# Side-chain swaps in a minibinder against *Klebsiella pneumoniae* SecD

The binder covered a surface of the preprotein translocase subunit SecD where a helix runs through a loop into neighbouring strands. Charged side chains, mostly arginines, bordered a small nonpolar patch, and the 94-residue minibinder lay across it with helices 1 and 3. All structures and outcomes described here were computed, not measured.

Target sequence: MEVDMDTALGKLQEQNIDSLRSELRDKGIPYATVRKEDNYGLSIVFRDSAARDQAISYLSPRHRDLVISSQGDNSLKAVMTDERLKEAREYAGSAEH

Starting binder, the first lead: SFMKAMVAEALAEFEELIKKASPELRKMFSELLPLMKKADKKVESEKDLNELLELISFNQNILEKAEKASPKERARYLKKYEASKRRVQKLAAQ

A model of the two together, with the target as the first chain:
């Protein structure tokens, strides 16, 4: 039974968003509002592709559980790896109620 | 414009960060937020919008650092806050 699966994965999504926000602030990279995306992912808009590429280079090695890639002209997209999603789903299934 | 949208979204992010701040810092940065919004309404050039975006990012960094700082270190960060506030005021006064 997967009661609370969406809640548990949604909380992981918010934790990732908060982590990336904090790290961008700590590095001093200007960013716009972080948006939720499908599959418990997120996207972040930057002022230009150079700022976006700087952010990807900084964030990627710090988050091996995320796939962080370019999205469009000035955005990045981050999604949990398949392994991390599988792990999270298994934990949520066992921790129901 | 794209830069106007960027600044608007960055201000929304900053407002949410301020709401989560400790009471002293929340009070201080709540004074800064209206000035930044006024500056956003006043400035038209991409150069000034970029400067405002940089000031928003700078103050987000300062707020986060000040939350974690010792009393002596906090004073240094608050001094930087005051300097940045004067820059925002100049943009808002155009």
């Amino acid at each position: 039974m997967e009661v609370d699966m969406d809640t548990a994965l949604g909380k992981l999504q918010e934790q990732n968003i908060d982590s990336l926000r904090s790290e961008l602030r700590d590095k001093g990279i200007p960013y716009a509002t972080v948006r939720k995306e499908d599959n418990y992912g997120l996207s972040i808009v930057f002022r230009d592709s150079a700022a976006r590429d700087q952010a990807i280079s900084y964030l990627s090695p710090r988050h091996r559980d995320l796939v962080i890639s370019s999205q469009g002209d000035n955005s990045l997209k981050a999604v949990m790896t398949d392994e991390r999603l599988k792990e999270a789903r298994e934990y949520a299934g066992s921790a129901e109620h | 414009s794209f830069m106007k949208a960027m600044v608007a979204e960055a201000l929304a992010e900053f407002e949410e960060l301020i709401k989560k701040a400790s009471p002293e810092l929340r009070k201080m940065f709540s004074e800064l937020l209206p000035l930044m919004k006024k500056a956003d309404k006043k400035v038209e050039s991409e150069k000034d919008l970029n400067e405002l975006l940089e000031l928003i990012s700078f103050n987000q960094n300062i707020l986060e650092k000040a939350e974690k700082a010792s009393p002596k270190e906090r004073a240094r960060y608050l001094k930087k806050y005051e300097a940045s506030k004067r820059r925002v005021q100049k943009l808002a006064a155009q």

## 1. E9R and S57D

Binder E9, in helix 1, touched target A32 and formed a salt bridge with R35; binder S57, in helix 3, rested on target P30. Swapping both appeared to compromise predicted binding severely. No reliable pose emerged, possibly because the new arginine repelled target R35, although neither swap was isolated.

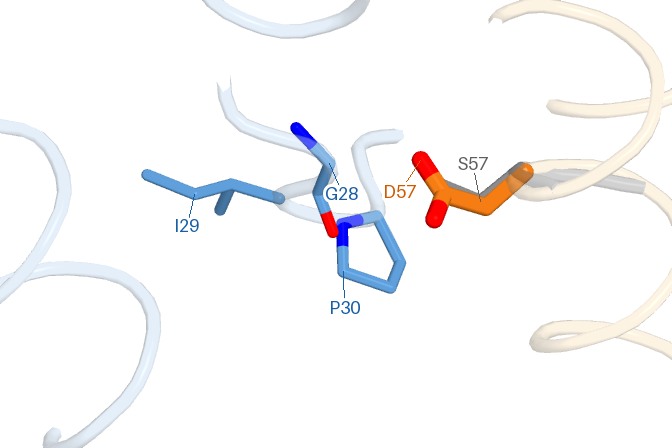
S57D overlaid on the lead's pose near target G28, I29 and P30, with the old side chain gray, the new one orange and target residues blue. Only one of the repeated predictions is pictured each time, with dashes for its possible hydrogen bonds; the text follows the consensus of the predictions, so the two can differ.

## 2. E9R and K65R

E9R again replaced the partner of target R35, while K65R altered a helix 3 lysine paired with target D26. The prediction was a probable large impairment, with no dependable placement. Because K65R preserved charge, the reversal at position 9 was the likelier cause.

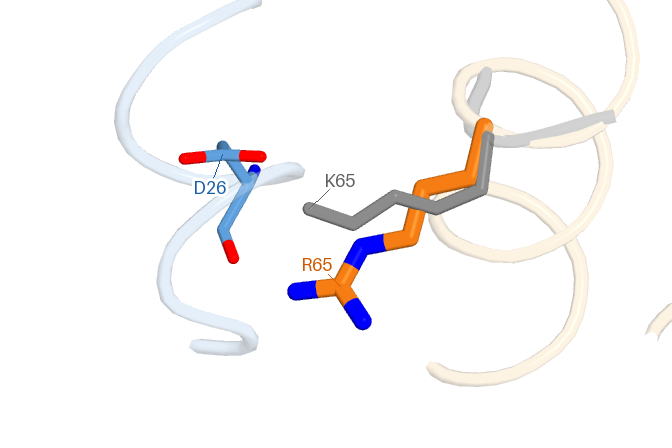
K65R overlaid on the lead's pose beside target D26.

## 3. E13R and K65I

Binder E13, in helix 1, paired with target R21 and lay against Y31 and T33; binder K65 paired with target D26. These swaps seemed to hurt modelled binding badly, leaving the pose uncertain. Both removed complementary charges, so either could have been responsible.

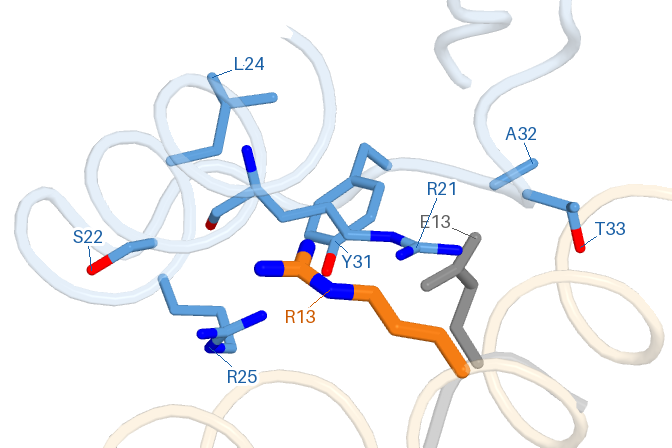
E13R overlaid on the lead's pose near target R21, Y31 and T33.

## 4. E9L

Leucine replaced the binder glutamate contacting target A32 and R35. This design fell far below the current lead in the predictions and could not be placed reliably. A purely nonpolar side chain may have suited this polar strand edge poorly.

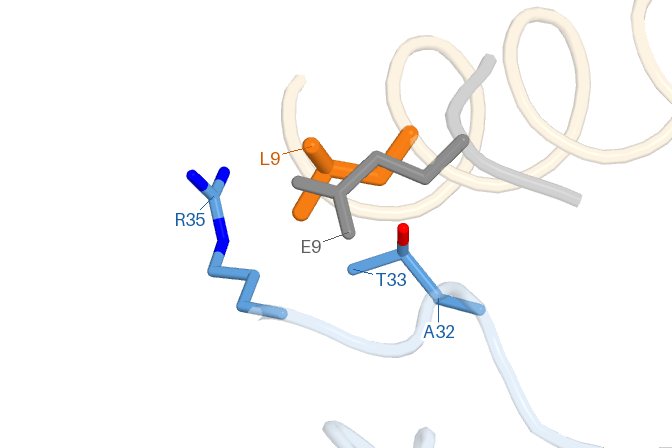
E9L beside target A32, T33 and R35.

## 5. A10Q and E13D

In helix 1, binder A10 grazed target Y31 and A32, while binder E13 bridged to target R21. The swaps appeared to weaken predicted binding sharply, and no clear pose resulted. Glutamine may have crowded the interface, or aspartate may have lacked the necessary reach.

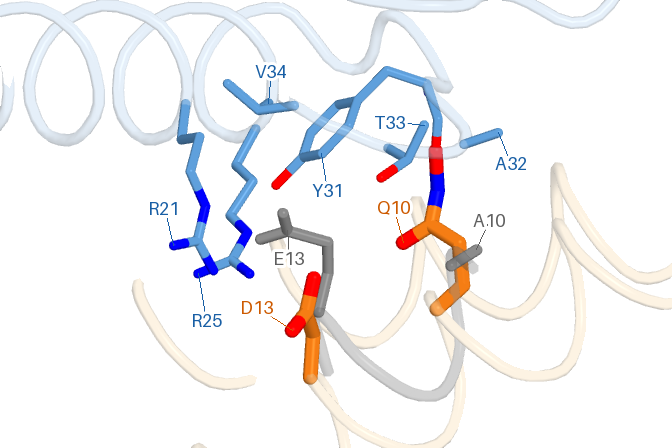
A10Q and E13D near target R21, Y31, A32 and T33.

## 6. M6L

Binder M6, in helix 1, lay against target A32, V45, F46 and R47. Leucine was computed to be a probable improvement, and this design became the current lead.

L6 retained A32 and R47, while binder F2 lost target V45 and binder L53 lost target P30. These reduced contacts did not explain the gain.

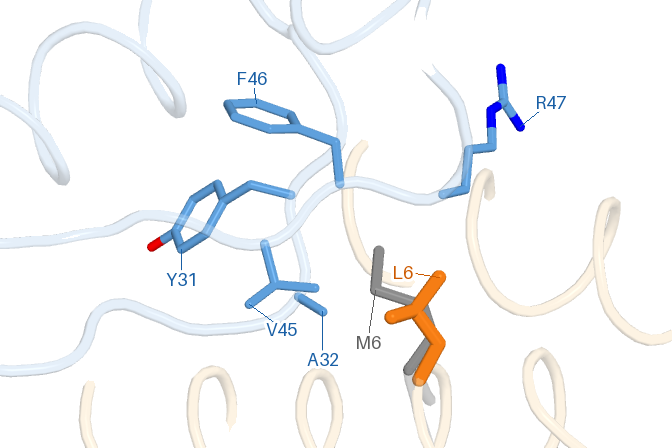
M6L near target A32, V45, F46 and R47.

## 7. L53Q

Binder L53, in helix 3, leaned on target R47. Glutamine seemed to hurt predicted binding greatly. It only brushed target P30, Y31 and R47, suggesting that a polar amide could not replace the nonpolar packing.

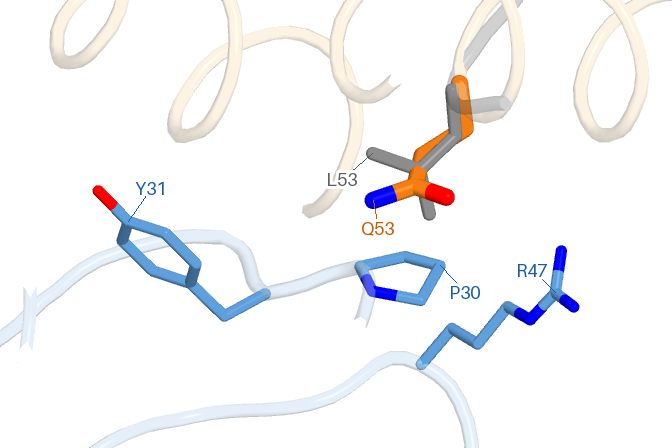
L53Q beside target P30, Y31 and R47.

## 8. E9S and S57W

Binder E9 now contacted target T33 as well as A32 and R35, and binder S57 still sat on target P30. The doubly swapped design underperformed the current lead by a wide computed margin, without a settled pose. Tryptophan may have been too bulky for the target loop, or serine too short to reach the strand.

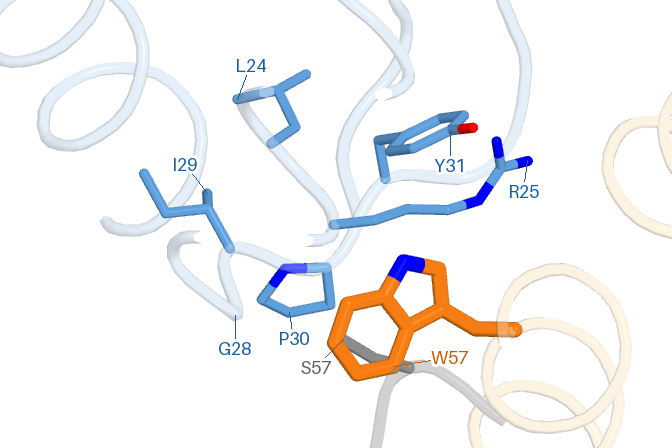
S57W near target R25, G28, P30 and Y31.

## 9. L53F and S57N

These helix 3 swaps replaced the leucine against target R47 and the serine against target P30. Together they appeared to boost predicted binding substantially, and both joined M6L in the current lead.

Binder F53 spread over target Y31, A32 and R47, while binder N57 kept the P30 contact and hydrogen-bonded to the Y31 backbone. Binder M3 also reached target R47, and binder K68 paired with target D26. Broader aromatic packing and the backbone bond plausibly helped, but their contributions could not be separated.

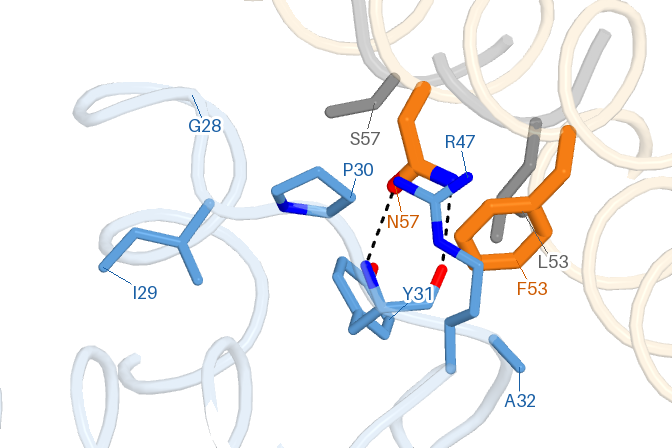
L53F and S57N beside target P30, Y31, A32 and R47.

## 10. E9N

Asparagine replaced the binder glutamate that touched target A32 and T33 and bridged to R35. The prediction was a probable wash, and the swap was not retained.

N9 kept the strand contacts without the salt bridge, while binder K20 gained one with target D18. The charge at position 9 thus seemed dispensable in this lead, perhaps through that compensation.

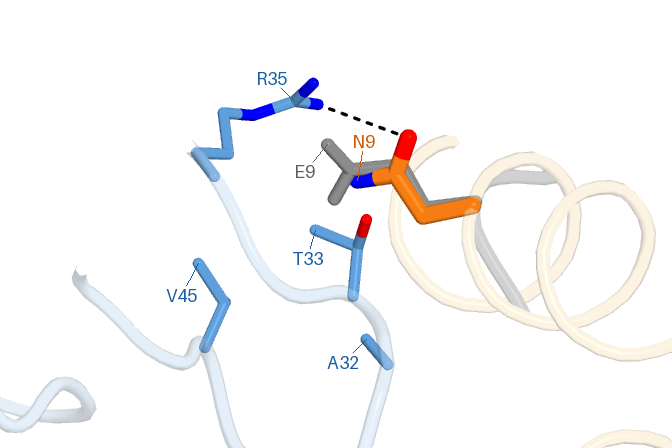
E9N near target A32, T33 and R35.

## 11. E54I and N61Q

In helix 3, binder E54 paired with target R47; binder N61 touched target G28 and hydrogen-bonded to the backbone of R25 and D26. The swaps seemed to damage modelled binding heavily, leaving no trustworthy pose. Either the lost charge or an amide extended beyond its backbone partners could have accounted for this.

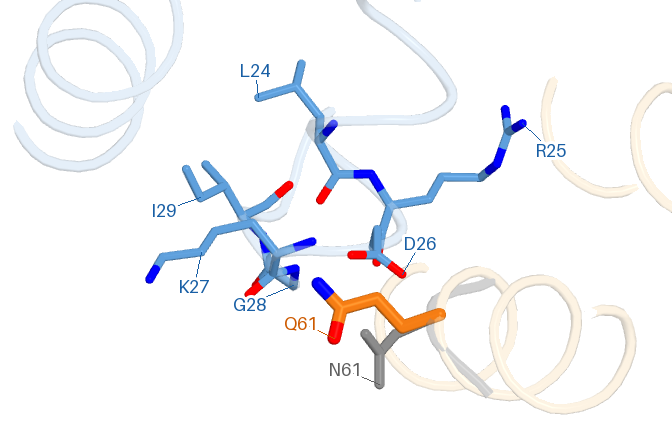
N61Q overlaid on the lead's pose near target R25, D26 and G28.

## 12. A10G and K65D

Binder A10 made glancing contact with target Y31 and A32, as binder K65 now did with target D26. With both swapped, the design was predicted to trail the current lead by far, and its placement was unresolved. Glycine may have destabilized helix 1, or aspartate may have repelled target D26.

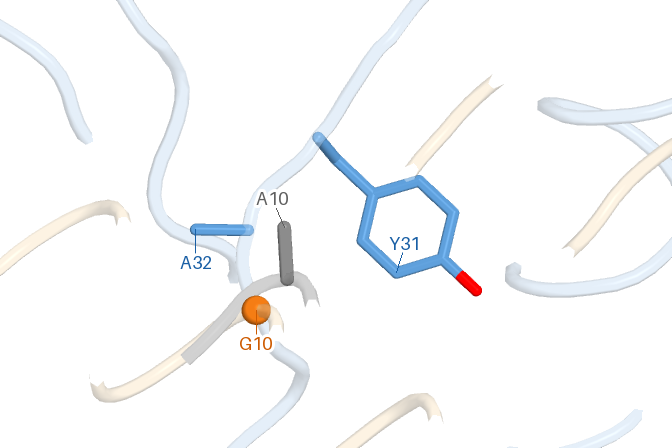
A10G beside target Y31 and A32.

## 13. L6I

Binder L6 rested on target A32 and R47. Its isomer appeared neutral for predicted binding, so leucine stayed.

I6 kept only A32; binder Q60 gained a hydrogen bond to target Y31, and binder N61 lost contact with target G28. These small changes may have offset one another.

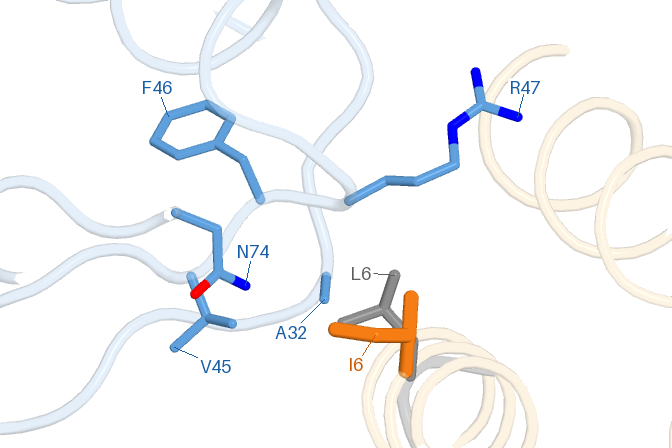
L6I near target A32, V45 and R47.

## 14. E9D

This swap shortened the binder acid facing target A32, T33 and R35. It was computed to be a probable wash and was not carried forward. Aspartate preserved both packing and salt bridge, which likely explained the tolerance.

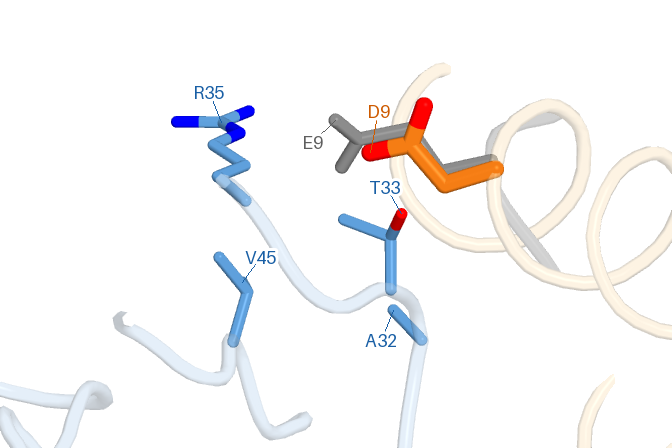
E9D beside target A32, T33 and R35.

## 15. E13H and F53V

Binder E13 paired with target R21 and now hydrogen-bonded to Y31 and T33; binder F53 covered target Y31, A32 and R47. The swaps seemed to hurt predicted binding severely, and no convincing complex formed. Histidine lacked the negative charge and valine offered less surface, either of which might have mattered.

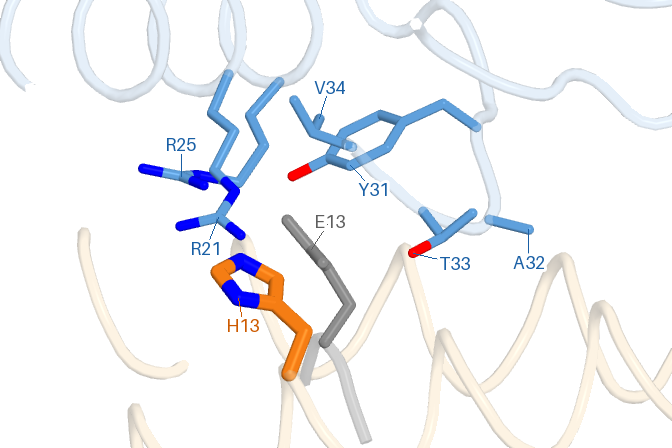
E13H near target R21, Y31 and T33.

## 16. E13L

Leucine alone replaced the binder glutamate engaging target R21, Y31 and T33. The design greatly underperformed the current lead in the predictions.

L13 touched only Y31. Binder E9, L17 and E54 also lost packing against target A32, R25 and R47, respectively, suggesting that the glutamate's polar bonds had helped seat both helices.

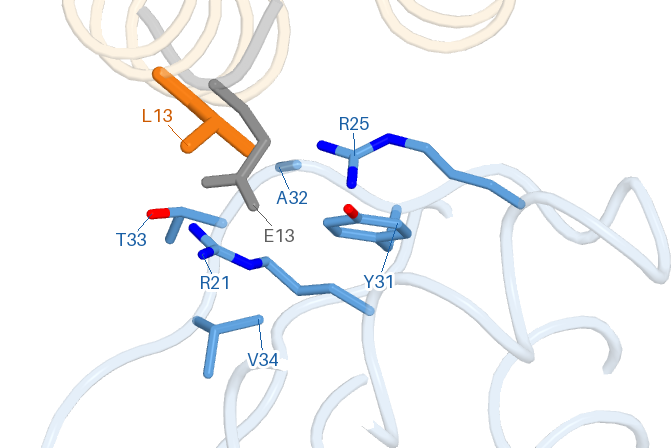
E13L near target R21, R25, Y31 and T33.

## 17. E64K

Binder E64, in helix 3, lay against target S22, R25 and D26, hydrogen-bonding to the serine and pairing with the arginine. Lysine appeared to compromise predicted binding severely. The pose became unreliable, plausibly because attraction to target R25 had turned into repulsion.

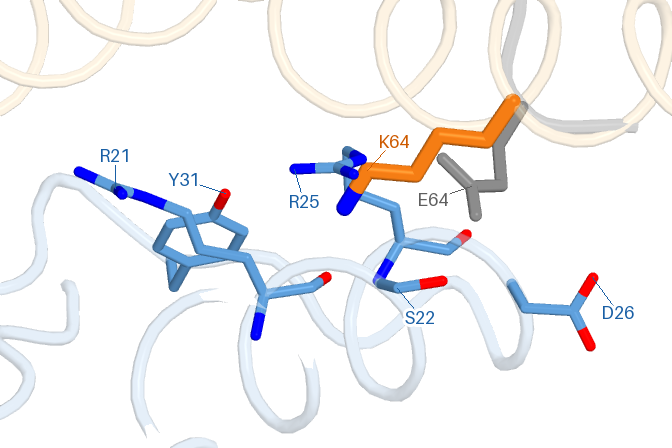
E64K overlaid on the lead's pose near target S22, R25 and D26.

## Final design and target preferences

The best design was design 9, which carried M6L, L53F and S57N. It was predicted to be far better than the start, with a confidently modelled interface.

Final sequence: SFMKALVAEALAEFEELIKKASPELRKMFSELLPLMKKADKKVESEKDLNELFELINFNQNILEKAEKASPKERARYLKKYEASKRRVQKLAAQ

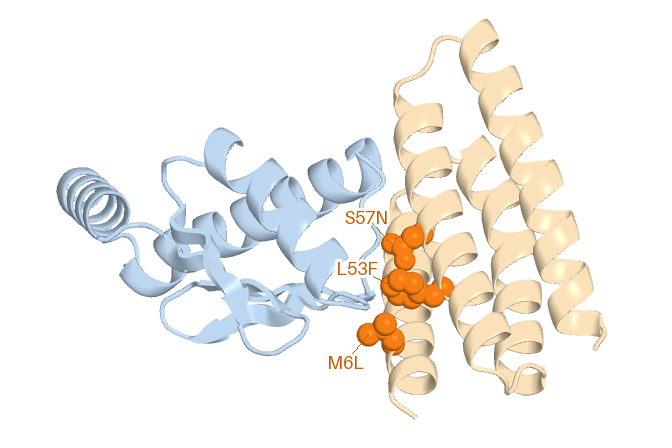
The final complex, with the target pale blue, the binder pale orange and the M6L, L53F and S57N side chains as orange spheres.

The predictions favored a packed centre flanked by acids facing the target's arginines. Centrally, they preferred leucine or isoleucine at binder position 6, and phenylalanine at 53 together with asparagine at 57, covering target P30, Y31 and A32. On the flanks, single swaps supported glutamate at binder position 13, facing target R21, and at 64, facing target R25. In the final lead, position 9 accepted glutamate, aspartate or asparagine. Binder A10, E54, N61 and K65 seemed worth retaining, although they were changed only in pairs.

The predictions disfavored leucine at binder position 9 or 13, glutamine at 53 and lysine at 64. Paired swaps also argued, less directly, against arginine at 9 or 13 and a bulky side chain at 57.